Edits to a minibinder against a bacterial CoA-binding domain-containing protein

Target sequence: MSERETPSGRLIENEEELAAIVRAMRTIAVVGMKGDDRPDESAHAIPALLQARGCRVIPVNPKLERALGERAWPALAAIPEPFDLVDVFRRIDVIPALADEILALPADRRPRVVWLQSGIRHDEAAARLTAAGIDVVQDACLGIYGSRYLPPPAG

Starting binder sequence: DELEEKIRRMEEKISRMFRILKRLLDRSDDRDTPAAQERRFIFKEMMKYVARKMRRRRRRRDDDDDDDRAVLRDFIWLYGMVLPFLEELQ

This is the structural model for those sequences.
Amino acid sequence: MSERETPSGRLIENEEELAAIVRAMRTIAVVGMKGDDRPDESAHAIPALLQARGCRVIPVNPKLERALGERAWPALAAIPEPFDLVDVFRRIDVIPALADEILALPADRRPRVVWLQSGIRHDEAAARLTAAGIDVVQDACLGIYGSRYLPPPAG
Amino acid sequence: DELEEKIRRMEEKISRMFRILKRLLDRSDDRDTPAAQERRFIFKEMMKYVARKMRRRRRRRDDDDDDDRAVLRDFIWLYGMVLPFLEELQ
Repeated sequence: MSERETPSGRLIENEEELAAIVRAMRTIAVVGMKGDDRPDESAHAIPALLQARGCRVIPVNPKLERALGERAWPALAAIPEPFDLVDVFRRIDVIPALADEILALPADRRPRVVWLQSGIRHDEAAARLTAAGIDVVQDACLGIYGSRYLPPPAG
Repeated sequence: DELEEKIRRMEEKISRMFRILKRLLDRSDDRDTPAAQERRFIFKEMMKYVARKMRRRRRRRDDDDDDDRAVLRDFIWLYGMVLPFLEELQ
């Protein structure tokens, strides 16, 4: 009798909704993050920009122990705290497996948003995520939107 | 038609502005500061974003007006961000 409808997530392309996501995000799990030895790569420079602007950055990469002063984790399931958004720097062919990993998380540990960085688009995986109630951004630079919509760095 | 013409004029303006800003950023004495590095990174990322949106628009034969409006908005935002920086470098 008391079946609950879980609202579907959406593919987010509208500027106002992108701005709302960026203004609301606080804790970001960065999948495919690079270490401090790669400061010029987008997968390091963008998380650094977000951290400087007040976001908590959780590096996720099995080959990484630490980055930006934070302990890195080998997988999303290993993170011992909630995260709002998964920021993805992975090649397109592994996105279906990443979607599997996200959907295997307990429902109360899943991110509200999965953000696929510039050049990363996988419509089938995005549809699986949205069917599970997760909003998806594809082929967009979180660094640009962070620079535009987050407060400037303190100090 | 009016939107298309406005976008074309803005593209020309942004092109000139990119050329000027690139020259100024390449000559800045503060190139090694974290603020300057972030500005350069965001500039390069915005250029890639604009180029990618323009390639998609050309491939789709004008059937994606929302992309054009987004590109125009990003040009306007970039221009507003750049102008105070140019004034400070004088």

All structures and outcomes below were computed, and none was measured in an experiment.

Trial 1. The edits E45→K, Y49→H and R73→V gave a predicted loss against the starting design, the first reference. Binder E45, on helix 2, had hydrogen-bonded to target S42 and rested against target C141 and I144, while Y49 and R73 had no consistent contacts. The variant could not be placed reliably, so its contacts were unknown. Charge reversal at 45 was a plausible cause, since lysine cannot accept a hydrogen bond as glutamate does.

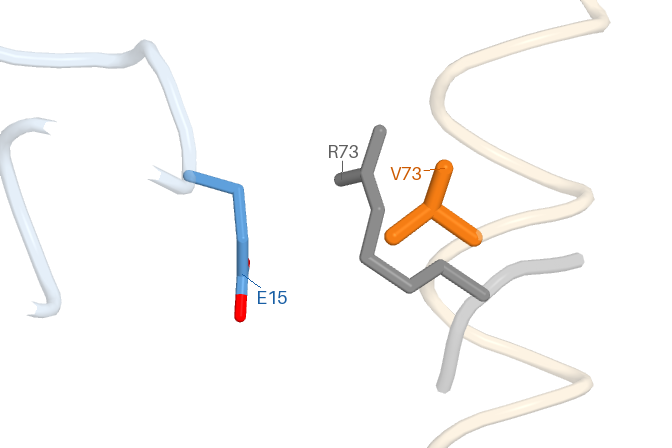
R73→V near target E15, with the variant laid onto the earlier pose; the old side chain is gray, the new one orange and target residues blue. Each close-up shows one of several predicted models, with close polar atoms joined by dashes; the description keeps to bonds found in a majority of the models.

Trial 2. With D74→S and W77→F on helix 3, predicted binding was about the same. Binder W77 had leaned on target R148, and the smaller F77 also reached target E15, I144 and Y145. Position 74 stayed out of the interface. The wider contact brought no clear benefit, and the reference was unchanged.

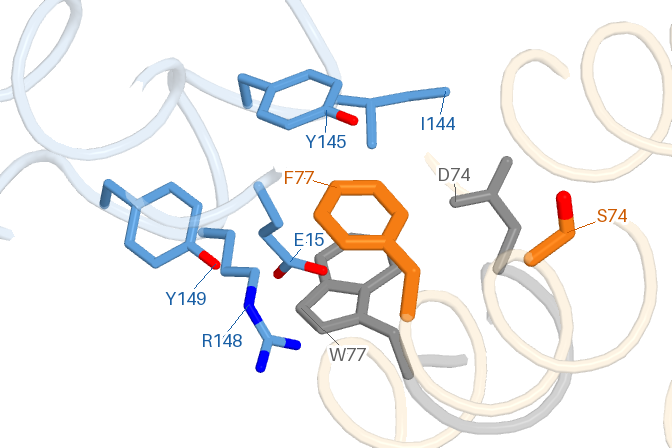
W77→F and D74→S, with the old binder laid onto the new pose, beside target E15, I144, Y145, R148 and Y149.

Trial 3. E38→Q with W77→E was predicted to impair binding. Binder E38 had lain against target L49 and formed a salt bridge with target R53, a charge pairing that neutral glutamine cannot provide. Glutamate at 77 removed the ring that had met target R148. Either change could have mattered, and the variant's pose was too uncertain to tell.

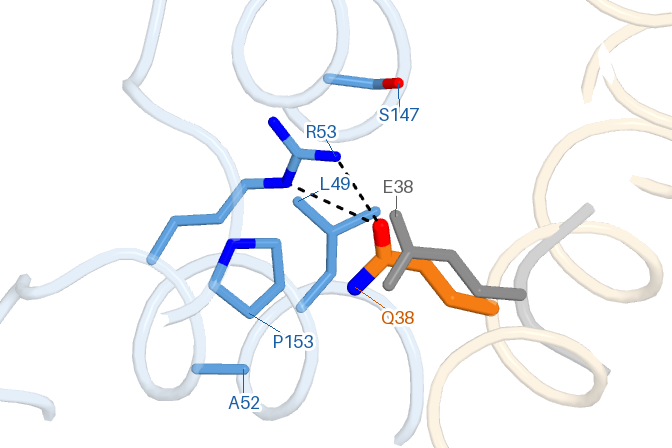
E38→Q beside target L49, A52, R53, S147 and P153.

Trial 4. After I42→L and E45→L, computed binding went down. Binder I42 had sat against target L49, I144 and S147, and leucine offered the same bulk with different branching. Leucine at 45 could not keep the hydrogen bond to target S42. No dependable pose emerged, but nonpolar character alone seemed insufficient for this pair of positions.

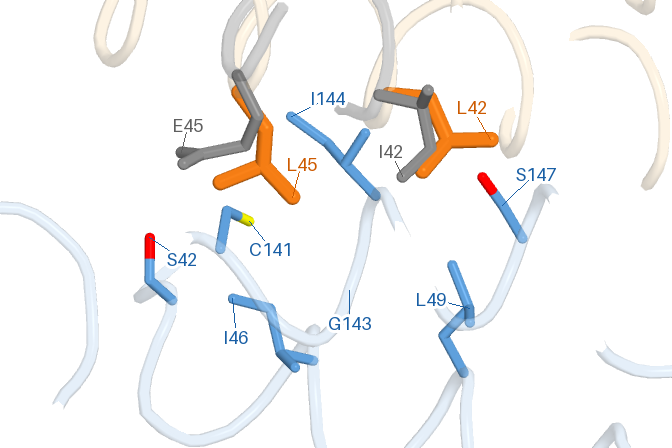
E45→L and I42→L beside target S42, I46, L49, C141, G143, I144 and S147.

Trial 5. F41→L, L72→K and W77→F produced a predicted gain. Binder F41 had contacted target S42, A45 and I46, whereas L41 covered A45, I46 and L49, a wholly nonpolar patch suited to leucine. F77 only grazed target Y145, and position 72 made no lasting contact before or after. Binder E45 also picked up target I46, and binder R56 no longer sat near the like-charged target R121. Since W77→F had made little difference alongside D74→S, L41 was a likely but unproven contributor. All three edits entered the reference.

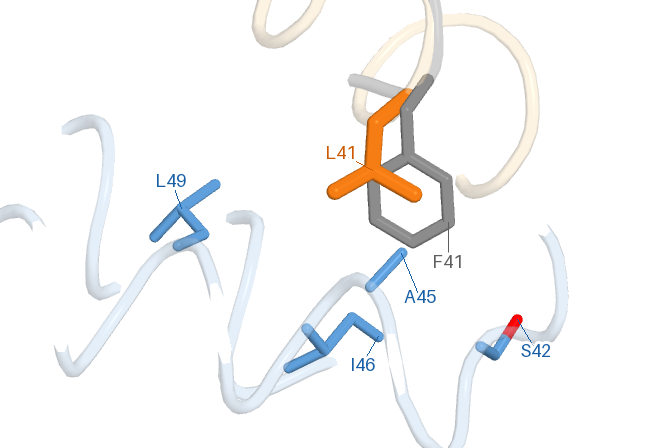
F41→L beside target S42, A45, I46 and L49.

Trial 6. The combination of I42→M, E45→Q and M81→F brought a large predicted loss. In the reference, binder I42, E45 and M81 all touched target I144. A longer chain at 42 and a ring at 81 may have crowded that shared spot, while glutamine removed the charge at 45. This remained a guess, as the modelled complex was unreliable.

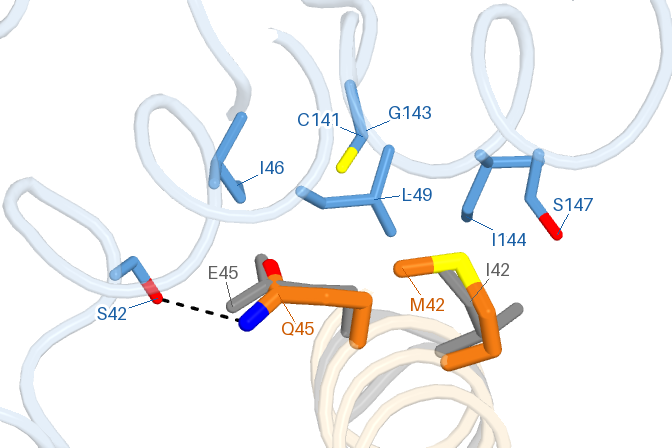
E45→Q and I42→M beside target S42, I46, L49, C141, G143, I144 and S147.

Trial 7. Predicted binding was weaker with E45→K and K48→R. Binder E45 and K48 had both hydrogen-bonded to target S42. The edits put two positive side chains a helical turn apart where opposite charges had been, which may have disrupted that arrangement. Like each earlier variant lacking E45, this one had no trustworthy pose, although E45 was never edited alone.

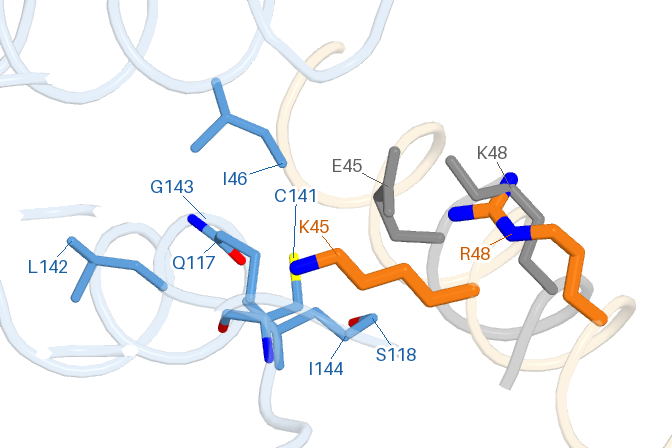
E45→K and K48→R, with the variant laid onto the earlier pose, beside target I46, Q117, S118, C141, L142, G143 and I144.

Trial 8. The variant with L41→V and I42→Y was predicted to bind far more weakly. Valine shortened the binder side chain that had spanned target A45, I46 and L49. Tyrosine put a large ring where I42 had nestled against target L49, G143, I144 and S147. Too little reach at 41 or too much bulk at 42 could explain the result, but the pose was unresolved.

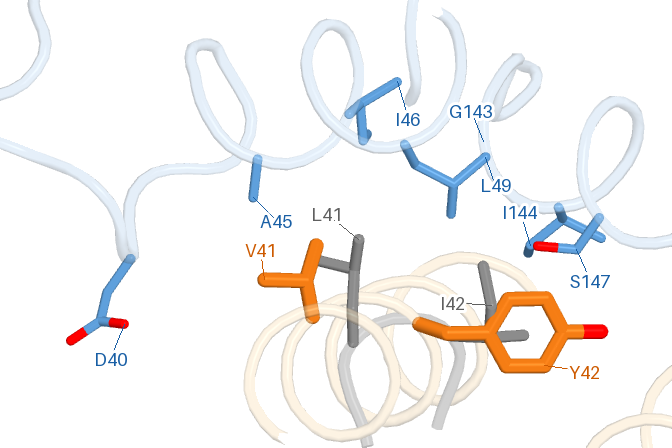
I42→Y and L41→V beside target D40, A45, I46, L49, G143, I144 and S147.

Trial 9. With E38→I, K44→L and K53→L, computed binding went down sharply. Isoleucine could not replace the salt bridge from binder E38 to target R53. Binder K44 and K53 had lightly touched target D40 and D139, respectively. No reliable placement was found, but swapping these charges for nonpolar groups probably suited the oppositely charged target residues poorly.

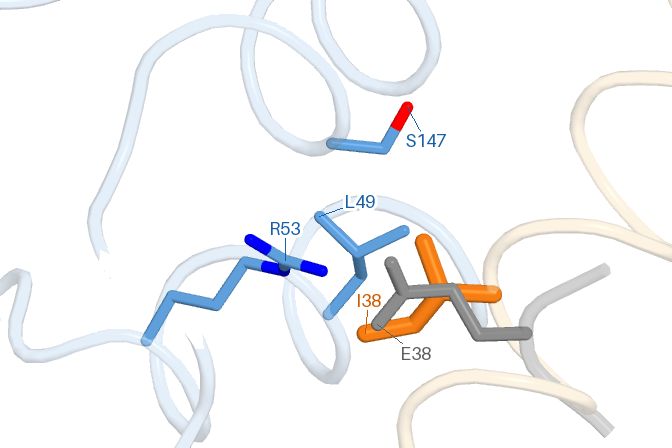
E38→I, with the variant laid onto the earlier pose, beside target L49, R53 and S147.

Trial 10. D65→E, P84→E and F85→L gave a large predicted gain. Binder P84 had only brushed target R148, whereas E84 formed a salt bridge with it. Removing proline may also have steadied helix 3. Positions 65 and 85 stayed clear of the target, making E84 the likeliest explanation, though it was not tested alone. This variant became the reference.

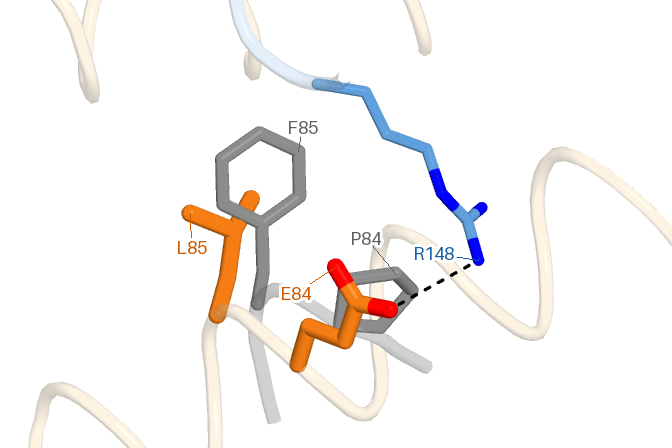
P84→E and F85→L with target R148.

Trial 11. Predicted binding was weaker after I42→V and G80→E. Binder I42 had fitted against target L49, G143, I144 and S147, while the shorter V42 just skimmed L49, G143 and S147. G80 had lightly touched target R148, and E80 formed a salt bridge with it but also approached the negative target E15. Binder R56 gained a salt bridge to target D139. Looser packing or charge repulsion may have outweighed the new pairings.

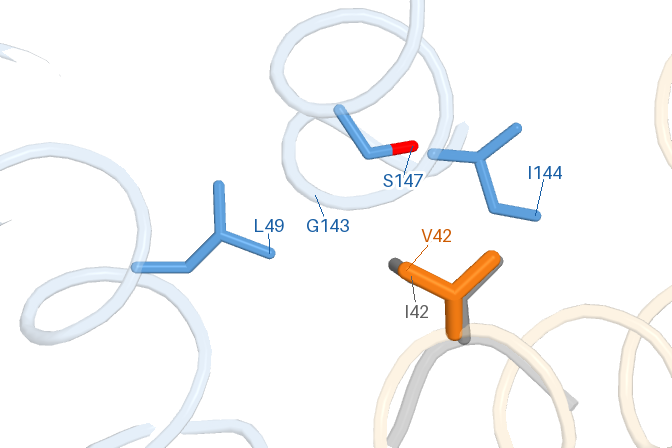
I42→V beside target L49, G143, I144 and S147.

Trial 12. I42→V with L78→H was predicted to impair binding severely. Binder V42 made only faint contact with target L49, G143, I144 and S147. Binder L78 had rested on target I144, which the more polar H78 scarcely reached. The larger loss than in trial 11 suggested that histidine was a poor partner for this nonpolar residue.

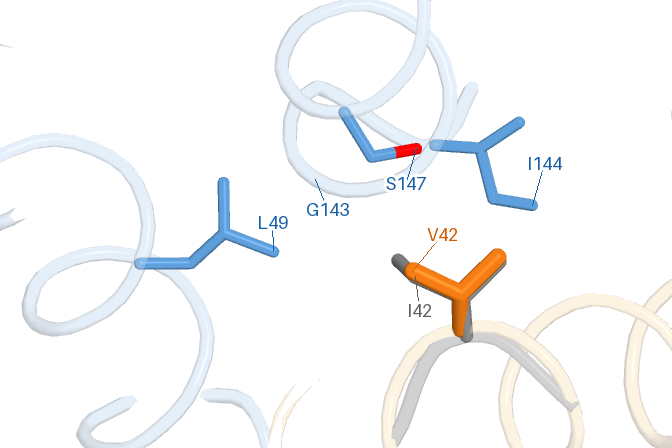
I42→V with target L49, G143, I144 and S147.

Trial 13. The variant with I42→V and M81→V was predicted to bind more tightly. Binder V42 kept firm contact only with target I144. M81 had touched target I144 and R148, and V81 retained just I144. Binder E84 now lay against R148, while F77 lost contact with it. Since I42→V had also appeared in two losses, its effect seemed to depend on the accompanying edit; the smaller V81 perhaps let both valines settle around I144. Both edits were carried into the reference.

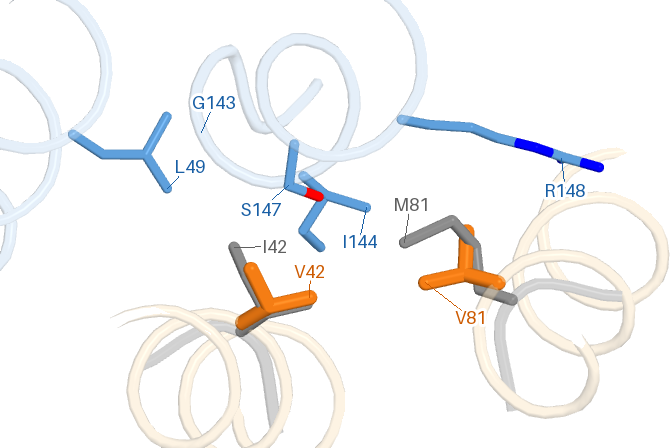
I42→V and M81→V beside target L49, G143, I144, S147 and R148.

Trial 14. Q37→V, Y49→A and D67→S led to a large predicted loss. Binder Y49 had grazed target S118 and D139, and A49 touched neither. Positions 37 and 67 remained outside the interface. Binder R52 and K53 lost their salt bridges to target D139, although R56 gained one and V81 reached target R148. The tyrosine may have helped position the charged side chains around D139.

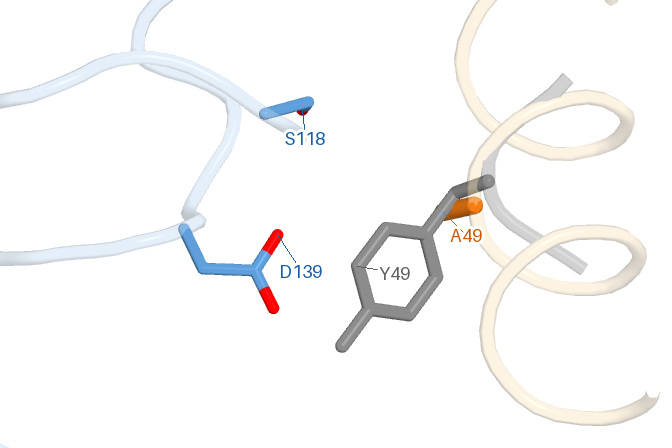
Y49→A beside target S118 and D139.

Trial 15. With K6→R, G80→E and Q90→R, predicted binding was much weaker. Binder E80 turned a glancing contact with target R148 into a salt bridge, and F77 regained contact with R148. Positions 6 and 90 touched the target in neither design. These contacts did not explain the loss, though both variants carrying E80 had now fallen behind their references.

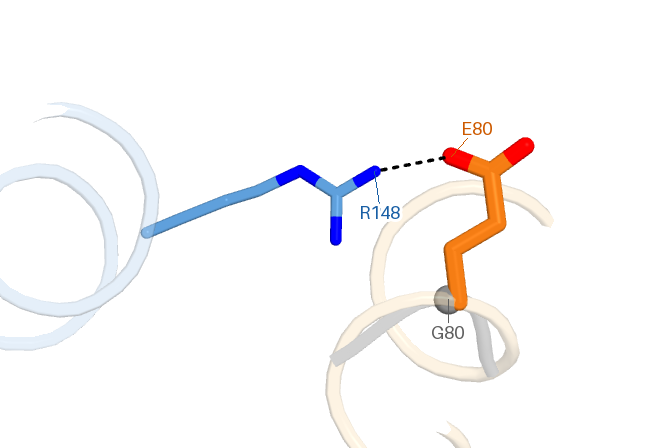
G80→E with target R148.

The best design came from trial 13. It carried F41→L, I42→V, D65→E, L72→K, W77→F, M81→V, P84→E and F85→L, had a confidently modelled interface, and was predicted to bind far more tightly than the start.

Final binder sequence: DELEEKIRRMEEKISRMFRILKRLLDRSDDRDTPAAQERRLVFKEMMKYVARKMRRRRRRRDDDEDDDRAVKRDFIFLYGVVLELLEELQ

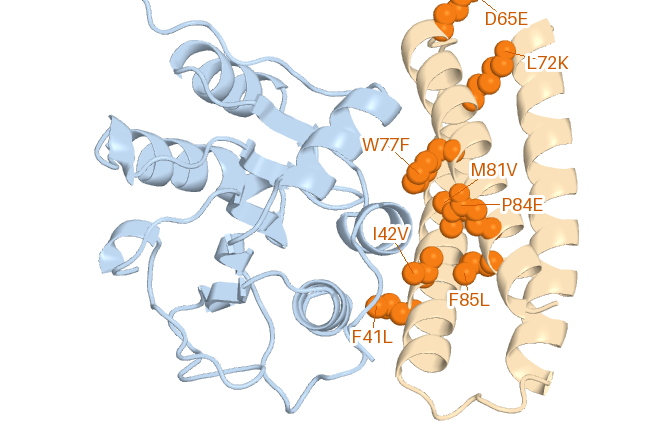
The whole final complex, with the target pale blue, the binder pale orange and side chains that differ from the start as orange spheres.

Overall, the predictions favored a nonpolar center on binder helices 2 and 3. Target I144 was its hub, met by binder V42, M46, F77 and V81, while binder L41 covered target A45, I46 and L49. Compact aliphatic side chains suited 41, 42 and 81, with valine at 42 favored only alongside V81.

Around that center, the predictions favored complementary polar groups: binder E38 for target R53, E84 for target R148, R52 and K53 for target D139, E45 and K48 for target S42, and K44 for the backbone of target D40. They disfavored variants that replaced E38 or E45, added bulk at 42 or 81, put glutamate at 77 or 80 or histidine at 78, or trimmed Y49 to alanine. Because every trial combined edits, these single-position preferences remained inferences.